Side-chain replacements in a minibinder against 8-oxo-dGTP diphosphatase

The target was 8-oxo-dGTP diphosphatase from Cyanobacteriota: MTDSLPRKQIGVAIIINDRGEILIDRRLDQGSMANLWEFPGGKVEPGESFEECVIREIKEEIGLEIAIEQHLATFDHDYPQFHLTFGAYHCSIVTGEPKAIACQEVRWVTPKELNNFTFPEANYVLIELIQTQLTQQSNPEQ

The starting minibinder was: SESSKEEKAQEMQEEFKRSLERHVKSVKQVMKNIESEEDRLLLIERIMAHLQKRKKEFKEEMKEQGLEFDEEEMQELMAYLKKELMQ

Predicted structure:
């Protein structure tokens, strides 16, 4: 099998509030991954960075203004019919309240509660990383 | 027929194997950026717990379709995947 299929770049926001909860959304009741939960994000457009994509997609889908705090991960996930590259970023809220603009529902969940939801295959890479990092966090120096 | 069910079971198990291999390939890309051996080992532990859960769920899916689940092959797959993560 060749890698001739187009590679799509997907920006993903890991939005964390001051209580340490993570924002997830529920996909619309359409398509092959209907009703699954996911971290919000979308396809990177031509001329756009992952960071720009994340900021734009969150405003469009959720109605939030966010700031990029840290790059968390970049990884490939190659399904048989399409090849994806994910860029995931820890984000904080600058202003606004989450709204379900392009999804069925938005929800704040603790890192442990992520285990109670069903996500697309690729999102579990991020869940595993998040759950490892949040159990090992230390206080930064002042 | 039994031949048709056996072919279906083999196709499903092969797709399942490739799904787990795809996940391990993806997580290895993020593991390389983890400098703490303690954090890396904790991540491997979480990955293996997730893969075992997926195996259990897949076994139930096979049972619901009246298809035989090859426990020995899946155990060998889990050992192989853990070895890949430890490298």
């Amino acid at each position: 099998m060749t890698d001739s299929l187009p590679r799509k770049q997907i920006g993903v926001a890991i939005i964390i509030n001051d209580r340490g909860e993570i924002l997830i959304d529920r996909r619309l009741d359409q398509g092959s991954m209907a009703n699954l939960w996911e971290f919000p994000g979308g396809k990177v457009e031509p001329g756009e960075s992952f960071e720009e994509c994340v900021i734009r997609e969150i405003k469009e889908e959720i109605g939030l203004e966010i700031a990029i705090e840290q790059h968390l991960a970049t990884f490939d996930h190659d399904y048989p019919q399409f090849h994806l590259t994910f860029g995931a970023y820890h984000c904080s809220i600058v202003t606004g309240e989450p709204k379900a603009i392009a999804c069925q529902e938005v929800r704040w969940v603790t890192p442990k509660e992520l285990n109670n939801f069903t996500f697309p295959e690729a999102n579990y890479v991020l869940i595993e990383l998040i759950q490892t990092q949040l159990t090992q966090q230390s206080n930064p120096e002042q | 027929s039994e031949s048709s069910k056996e072919e279906k079971a083999q196709e499903m198990q092969e797709e399942f194997k490739r799904s787990l291999e795809r996940h391990v390939k993806s997580v290895k890309q993020v593991m390389k950026n983890i400098e703490s051996e303690e954090d890396r080992l904790l991540l491997i532990e979480r990955i293996m717990a997730h893969l075992q859960k997926r195996k259990k769920e897949f076994k139930e899916e096979m049972k619901e379709q009246g298809l035989e689940f090859d426990e020995e092959e899946m155990q060998e797959l889990m050992a192989y995947l853990k070895k890949e993560l430890m490298q």

Every structure and binding outcome described here was computed, and none was measured.

With S19K and R22H in the binder's first helix, the predicted complex seemed far more loosely bound than the starting one. S19 had hydrogen-bonded to the target's E121, while R22 had formed a salt bridge with that glutamate and lain against target H77, D78 and Y79. Histidine is shorter than arginine and mostly uncharged, so it may have been a poor substitute, but the design could not be placed reliably and neither replacement was tested alone.

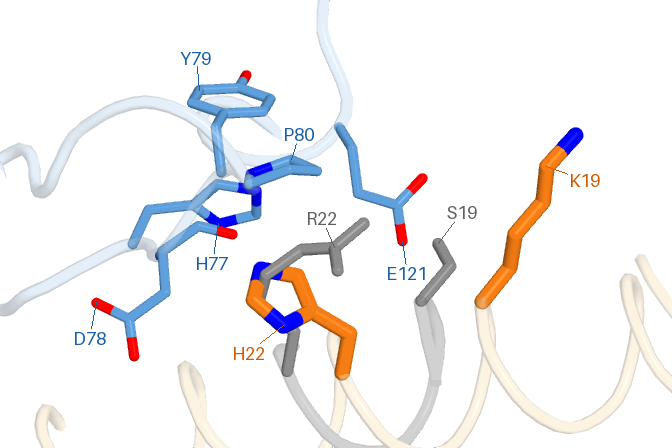
R22H and S19K near target H77, Y79 and E121, with old side chains gray, new ones orange and target residues blue. In every panel, a dashed line is a polar contact in that particular model; the text goes by what most predictions agree on, which may be fewer bonds.

S19E and L43E sent predicted binding sharply down from the starting design. Again no trustworthy pose emerged. Binder S19 had bonded to target E121, and L43, in the second helix, had rested on target E128 and T132. Each replacement thus put an acid where it would face another acid, making repulsion a plausible cause.

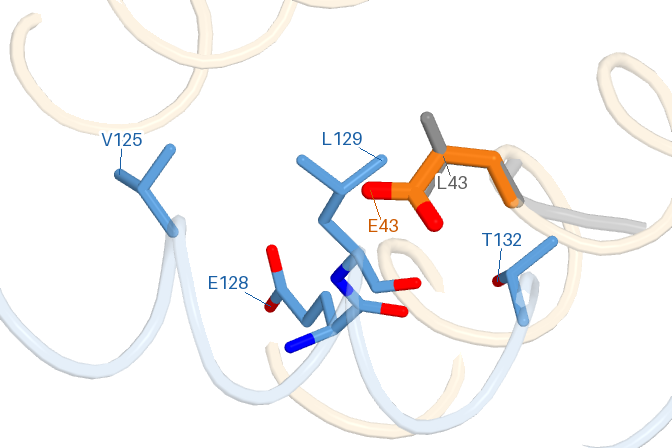
L43E, laid onto the earlier design's pose, near target E128, L129 and T132.

For L42I and M74A, the prediction was a large loss of affinity relative to the start. Binder position 42 exchanged contact with target Q136 for T132, and position 74, in the third helix, had no consistent target contact either way. So small a shift hardly explained the result. Losing methionine may have disturbed the binder's own packing.

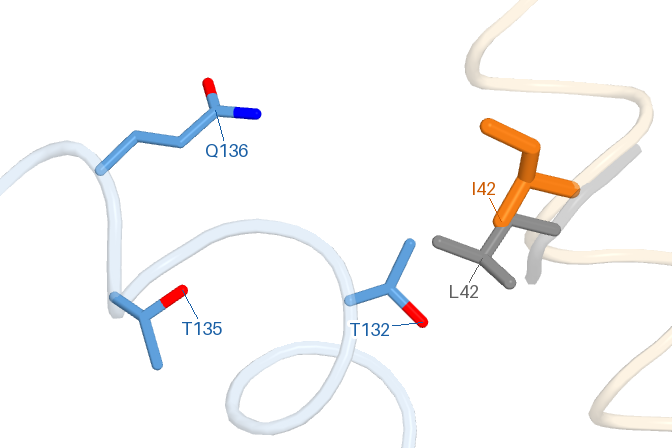
L42I beside target T132, T135 and Q136.

Carrying H23L and V27A, the binder was predicted to be stronger than the start, and this became the best design so far. H23 had lain against target Y124, V125 and E128, hydrogen-bonding to E128. Leucine only grazed H77, E121, Y124 and V125, and alanine kept just a light touch on valine's former partner, V125. Although some contacts disappeared, binder S26 now reached V125, Q29 added a hydrogen bond to target D76, and D39 met target T132. Perhaps the smaller, nonpolar pair let the helix settle more comfortably.

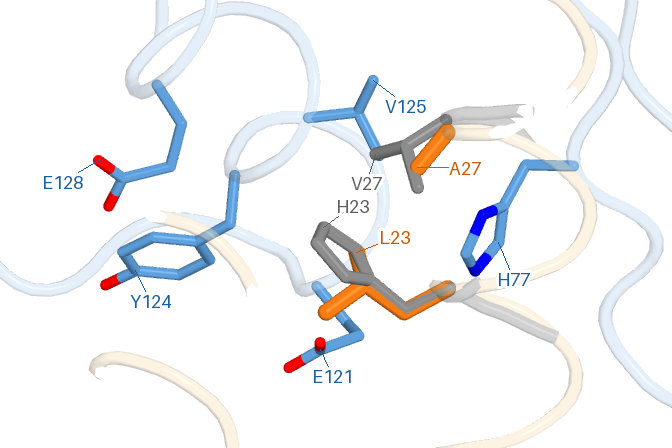
H23L and V27A facing target H77, E121, Y124, V125 and E128.

The design with R22Y and L23Y fell far short of the best design so far in predicted binding. Binder position 22 traded target H77 and Y79 for D78, while Y23 pressed on Y124 and V125, which leucine had only brushed. Binder S26 lost V125 and I47 lost E128, suggesting that the adjacent rings shifted the interface.

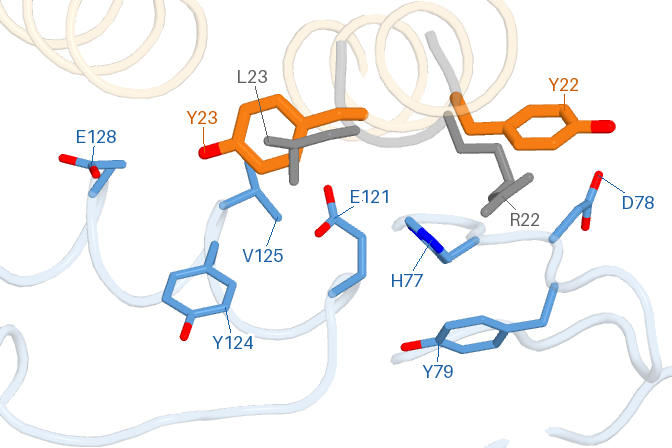
L23Y and R22Y among target H77, D78, Y79, Y124 and V125.

With K17L and L43F, the modelled complex seemed more tightly bound than the best design so far, and both replacements were carried forward. Binder position 17 made no lasting target contact as either residue. F43 kept leucine's contact with target E128 and extended to L129, while binder R46 gained T132. The larger ring probably covered more of the nonpolar surface along this target helix.

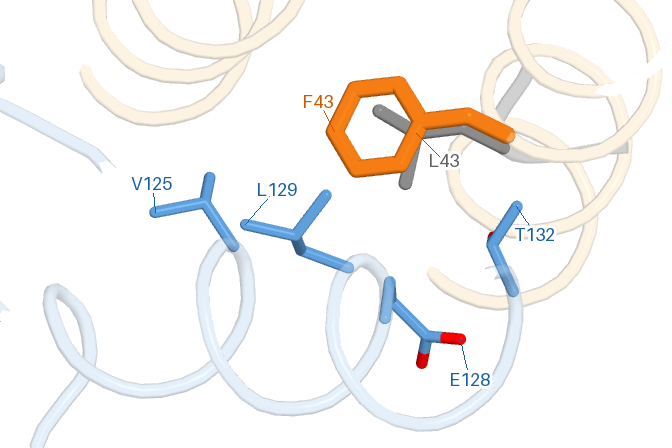
L43F beside target V125, E128, L129 and T132.

N33H and H50L moved predicted binding up, giving a new best design so far. Binder N33 had only skimmed the target strand from H71 to T74. Histidine lay against L72 and A73 and hydrogen-bonded to the backbone of T74, a sensible way to engage a strand's exposed polar groups. L50 kept the old histidine's contact with target Y124, offering that ring a nonpolar partner. Binder S19 also regained its bond to E121, and L23 settled against H77. Either replacement could have supplied the gain.

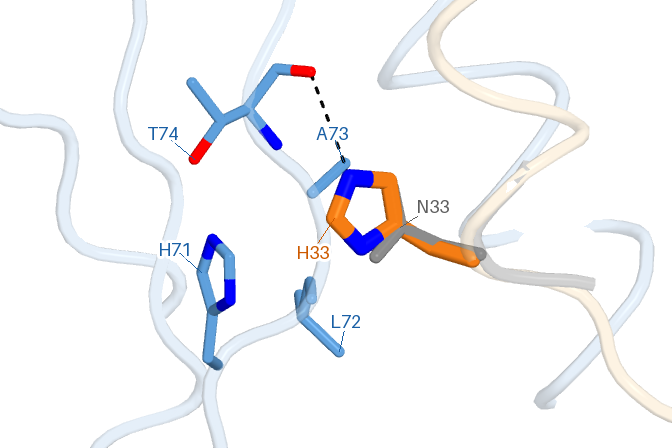
N33H along target H71, L72, A73 and T74.

For F16L and A49R, the predicted affinity was about the same as that of the best design so far, which was retained. Neither binder position engaged the target consistently, before or after, which probably explains the tolerance.

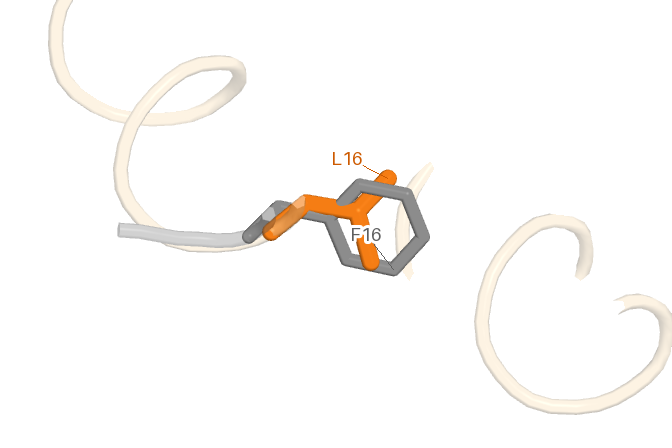
F16L, with no target residue close enough to be drawn.

Carrying R22Q and A27K, the binder was expected to be far weaker than the best design so far. No reliable pose was found. Glutamine could not reproduce the salt bridge from binder R22 to target E121, and lysine put a long, charged chain where alanine had just touched target V125. Either might have disrupted the fit.

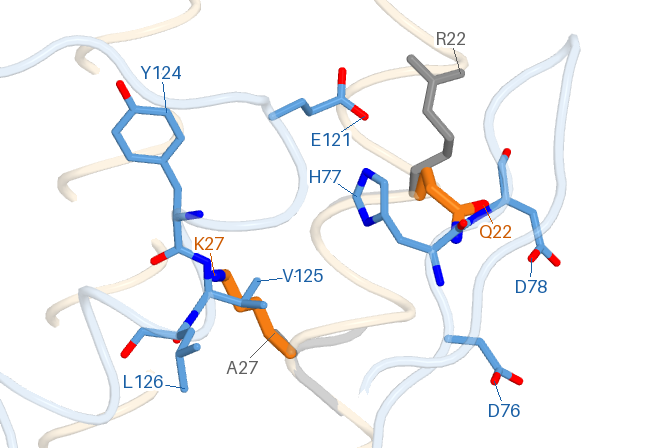
R22Q and A27K, laid onto the earlier design's pose, near target H77, D78, E121 and V125.

The E68A and K82E design roughly matched the best design so far in predicted binding and was not adopted. These binder positions, in a loop and the third helix, had no steady hold on the target in either form. Binder H33 added contact with T74, while S19 lost its bond to E121, L23 left H77 and L50 left Y124, with little net effect.

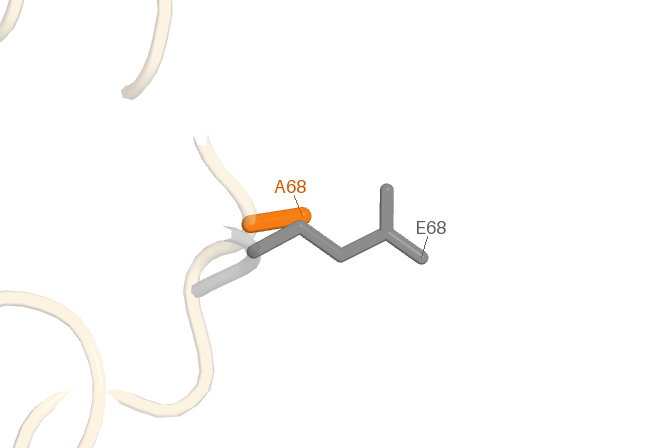
E68A, with no target residue near enough to show.

With D39L and L42I, the predicted complex seemed about as tightly bound as the best design so far, which stayed in place. Both binder positions still lay against target T132, and L39 also reached Q136, without evident benefit. The tolerance of I42 here cast suspicion on M74A in the earlier pairing, although the surrounding sequence had since changed.

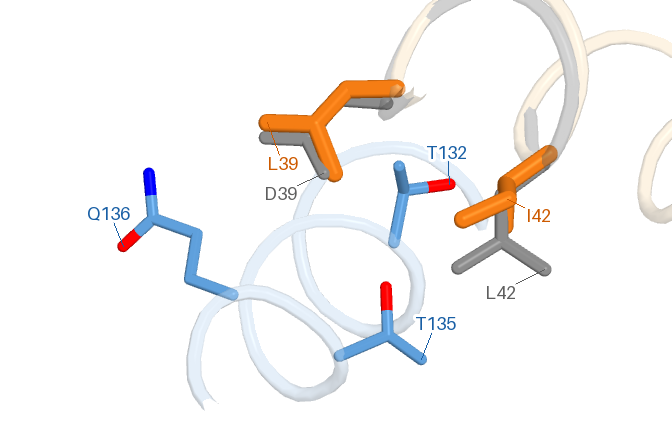
D39L and L42I near target T132, T135 and Q136.

R22Y and R54V took predicted binding far below the best design so far. Binder Y22 retained only target D78, giving up H77, Y79 and the salt bridge to E121. V54 lost arginine's faint contact with E121 and Y124, and binder L23 slid from H77 and E121 to V125. Position 22 looked the likelier cause, given how much more it surrendered, though both replacements removed positive charge near E121.

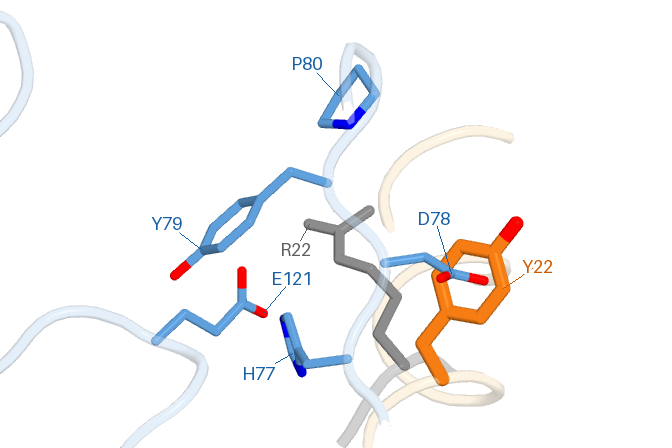
R22Y beside target H77, D78, Y79, P80 and E121.

For S26D and R46I, the computed outcome was a large loss of affinity against the best design so far. Binder S26 had hydrogen-bonded to target H77 and the backbone of D76. Aspartate kept the H77 bond and contact with V125, and added F75, but lost the backbone bond, perhaps because it lacks serine's hydroxyl donor. Binder R46 had spanned target E128, Q131 and T132, with a salt bridge to E128 and a hydrogen bond to Q131. Isoleucine merely rested on E128. Both helices therefore lost polar anchoring.

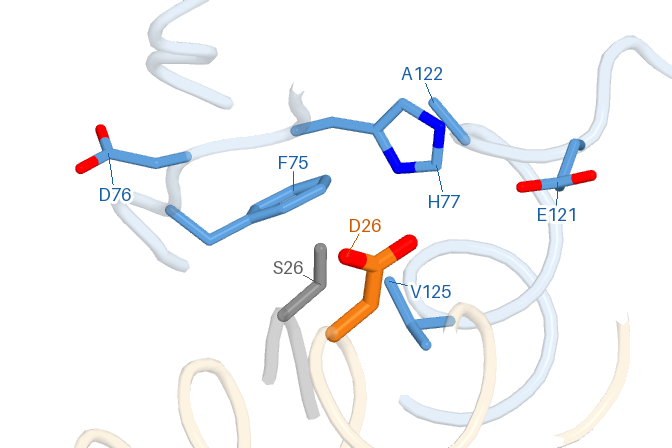
S26D near target F75, D76, H77 and V125.

Carrying R22Y and I47K, the binder was predicted to be far weaker than the best design so far. It had no dependable pose. Besides removing the arginine paired with target E121, this design replaced an isoleucine lying on target V125 and E128. Lysine might in principle pair with E128, but it would also bring charge against the nonpolar V125.

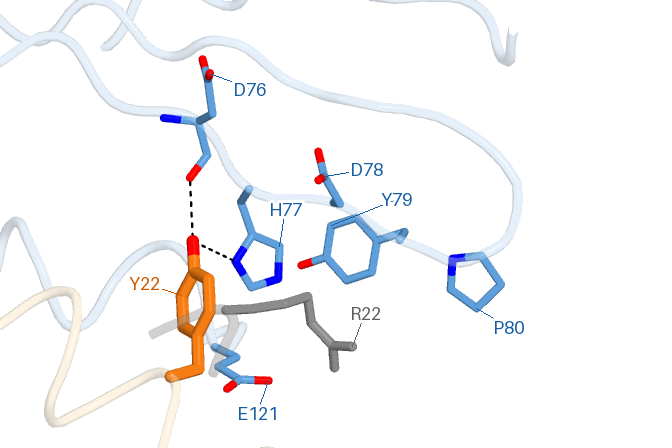
R22Y near target D76, H77, D78, Y79 and E121.

The L23K and D39E design underperformed the best design so far in predicted binding. Binder K23 gave up leucine's packing on target H77 and E121 for a salt bridge to E121, while E39 kept T132 and added a hydrogen bond to Q133. However, binder R22 and S19 lost their bonds to E121, and S26 lost its bond to H77. Lysine seemed to compete with the existing arrangement around that glutamate.

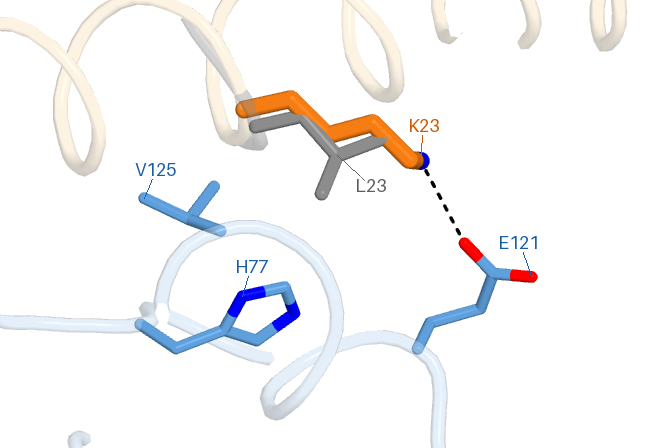
L23K among target H77, E121 and V125.

With L17A and L41K, the modelled complex seemed about as tightly bound as the best design so far, and neither replacement was kept. Neither binder position made sustained target contact, before or after, and the bond from S19 to target E121 again vanished at no clear cost. That leucine was dispensable at 17 suggested that L43F had driven the earlier gain.

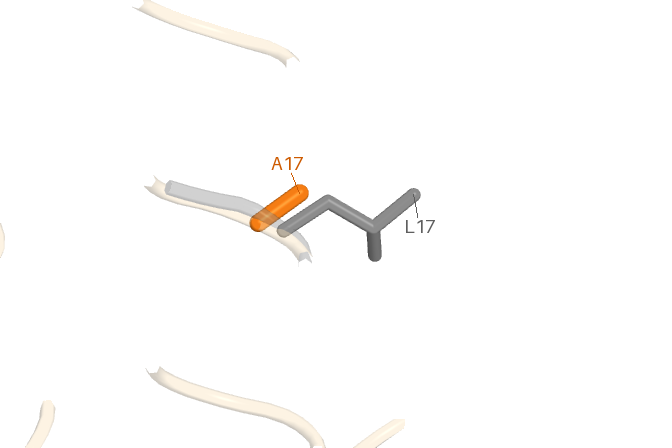
L17A, with no target residue within drawing range.

The best design overall combined K17L, H23L, V27A, N33H, L43F and H50L. It had a confidently modelled interface and was predicted to bind far better than the start.

Its sequence was: SESSKEEKAQEMQEEFLRSLERLVKSAKQVMKHIESEEDRLLFIERIMALLQKRKKEFKEEMKEQGLEFDEEEMQELMAYLKKELMQ

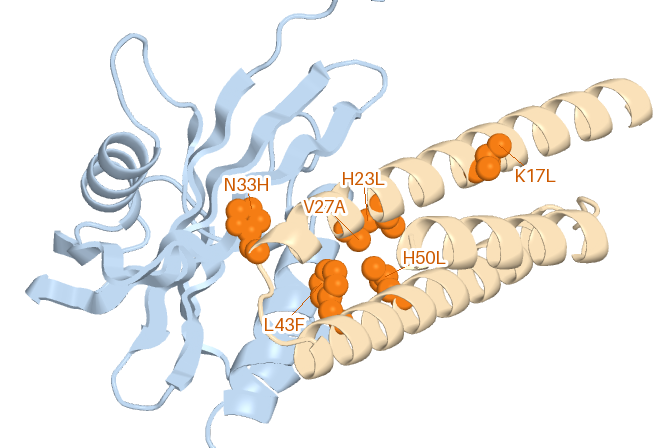
The final complex, with the target pale blue, the binder pale orange and side chains that differ from the start as orange spheres.

The predictions favored a binder that gripped both the target strand from L72 to Y79 and the target helix from E121 to T132. Along the strand, they favored polar side chains able to bond to the backbone: a small serine at binder position 26 and glutamine at 29 for D76, and histidine at 33 for T74. Arginines at 22 and 46 paired with target E121 and E128, and K25 with D78. Every design replacing R22 fared far worse, although each carried another replacement too.

Between these anchors, the models preferred nonpolar side chains of suitable size: leucine at 23, alanine at 27, phenylalanine at 43 against target L129, isoleucine at 47 against V125, and leucine at 50 against Y124. Binder V30 bridged the strand and helix, although neither it nor K25 or Q29 was varied. Allowing for the paired replacements, the predictions argued against removing either arginine, placing acids at 19, 26 or 43, putting lysine at 23, 27 or 47, or crowding tyrosines into 22 and 23.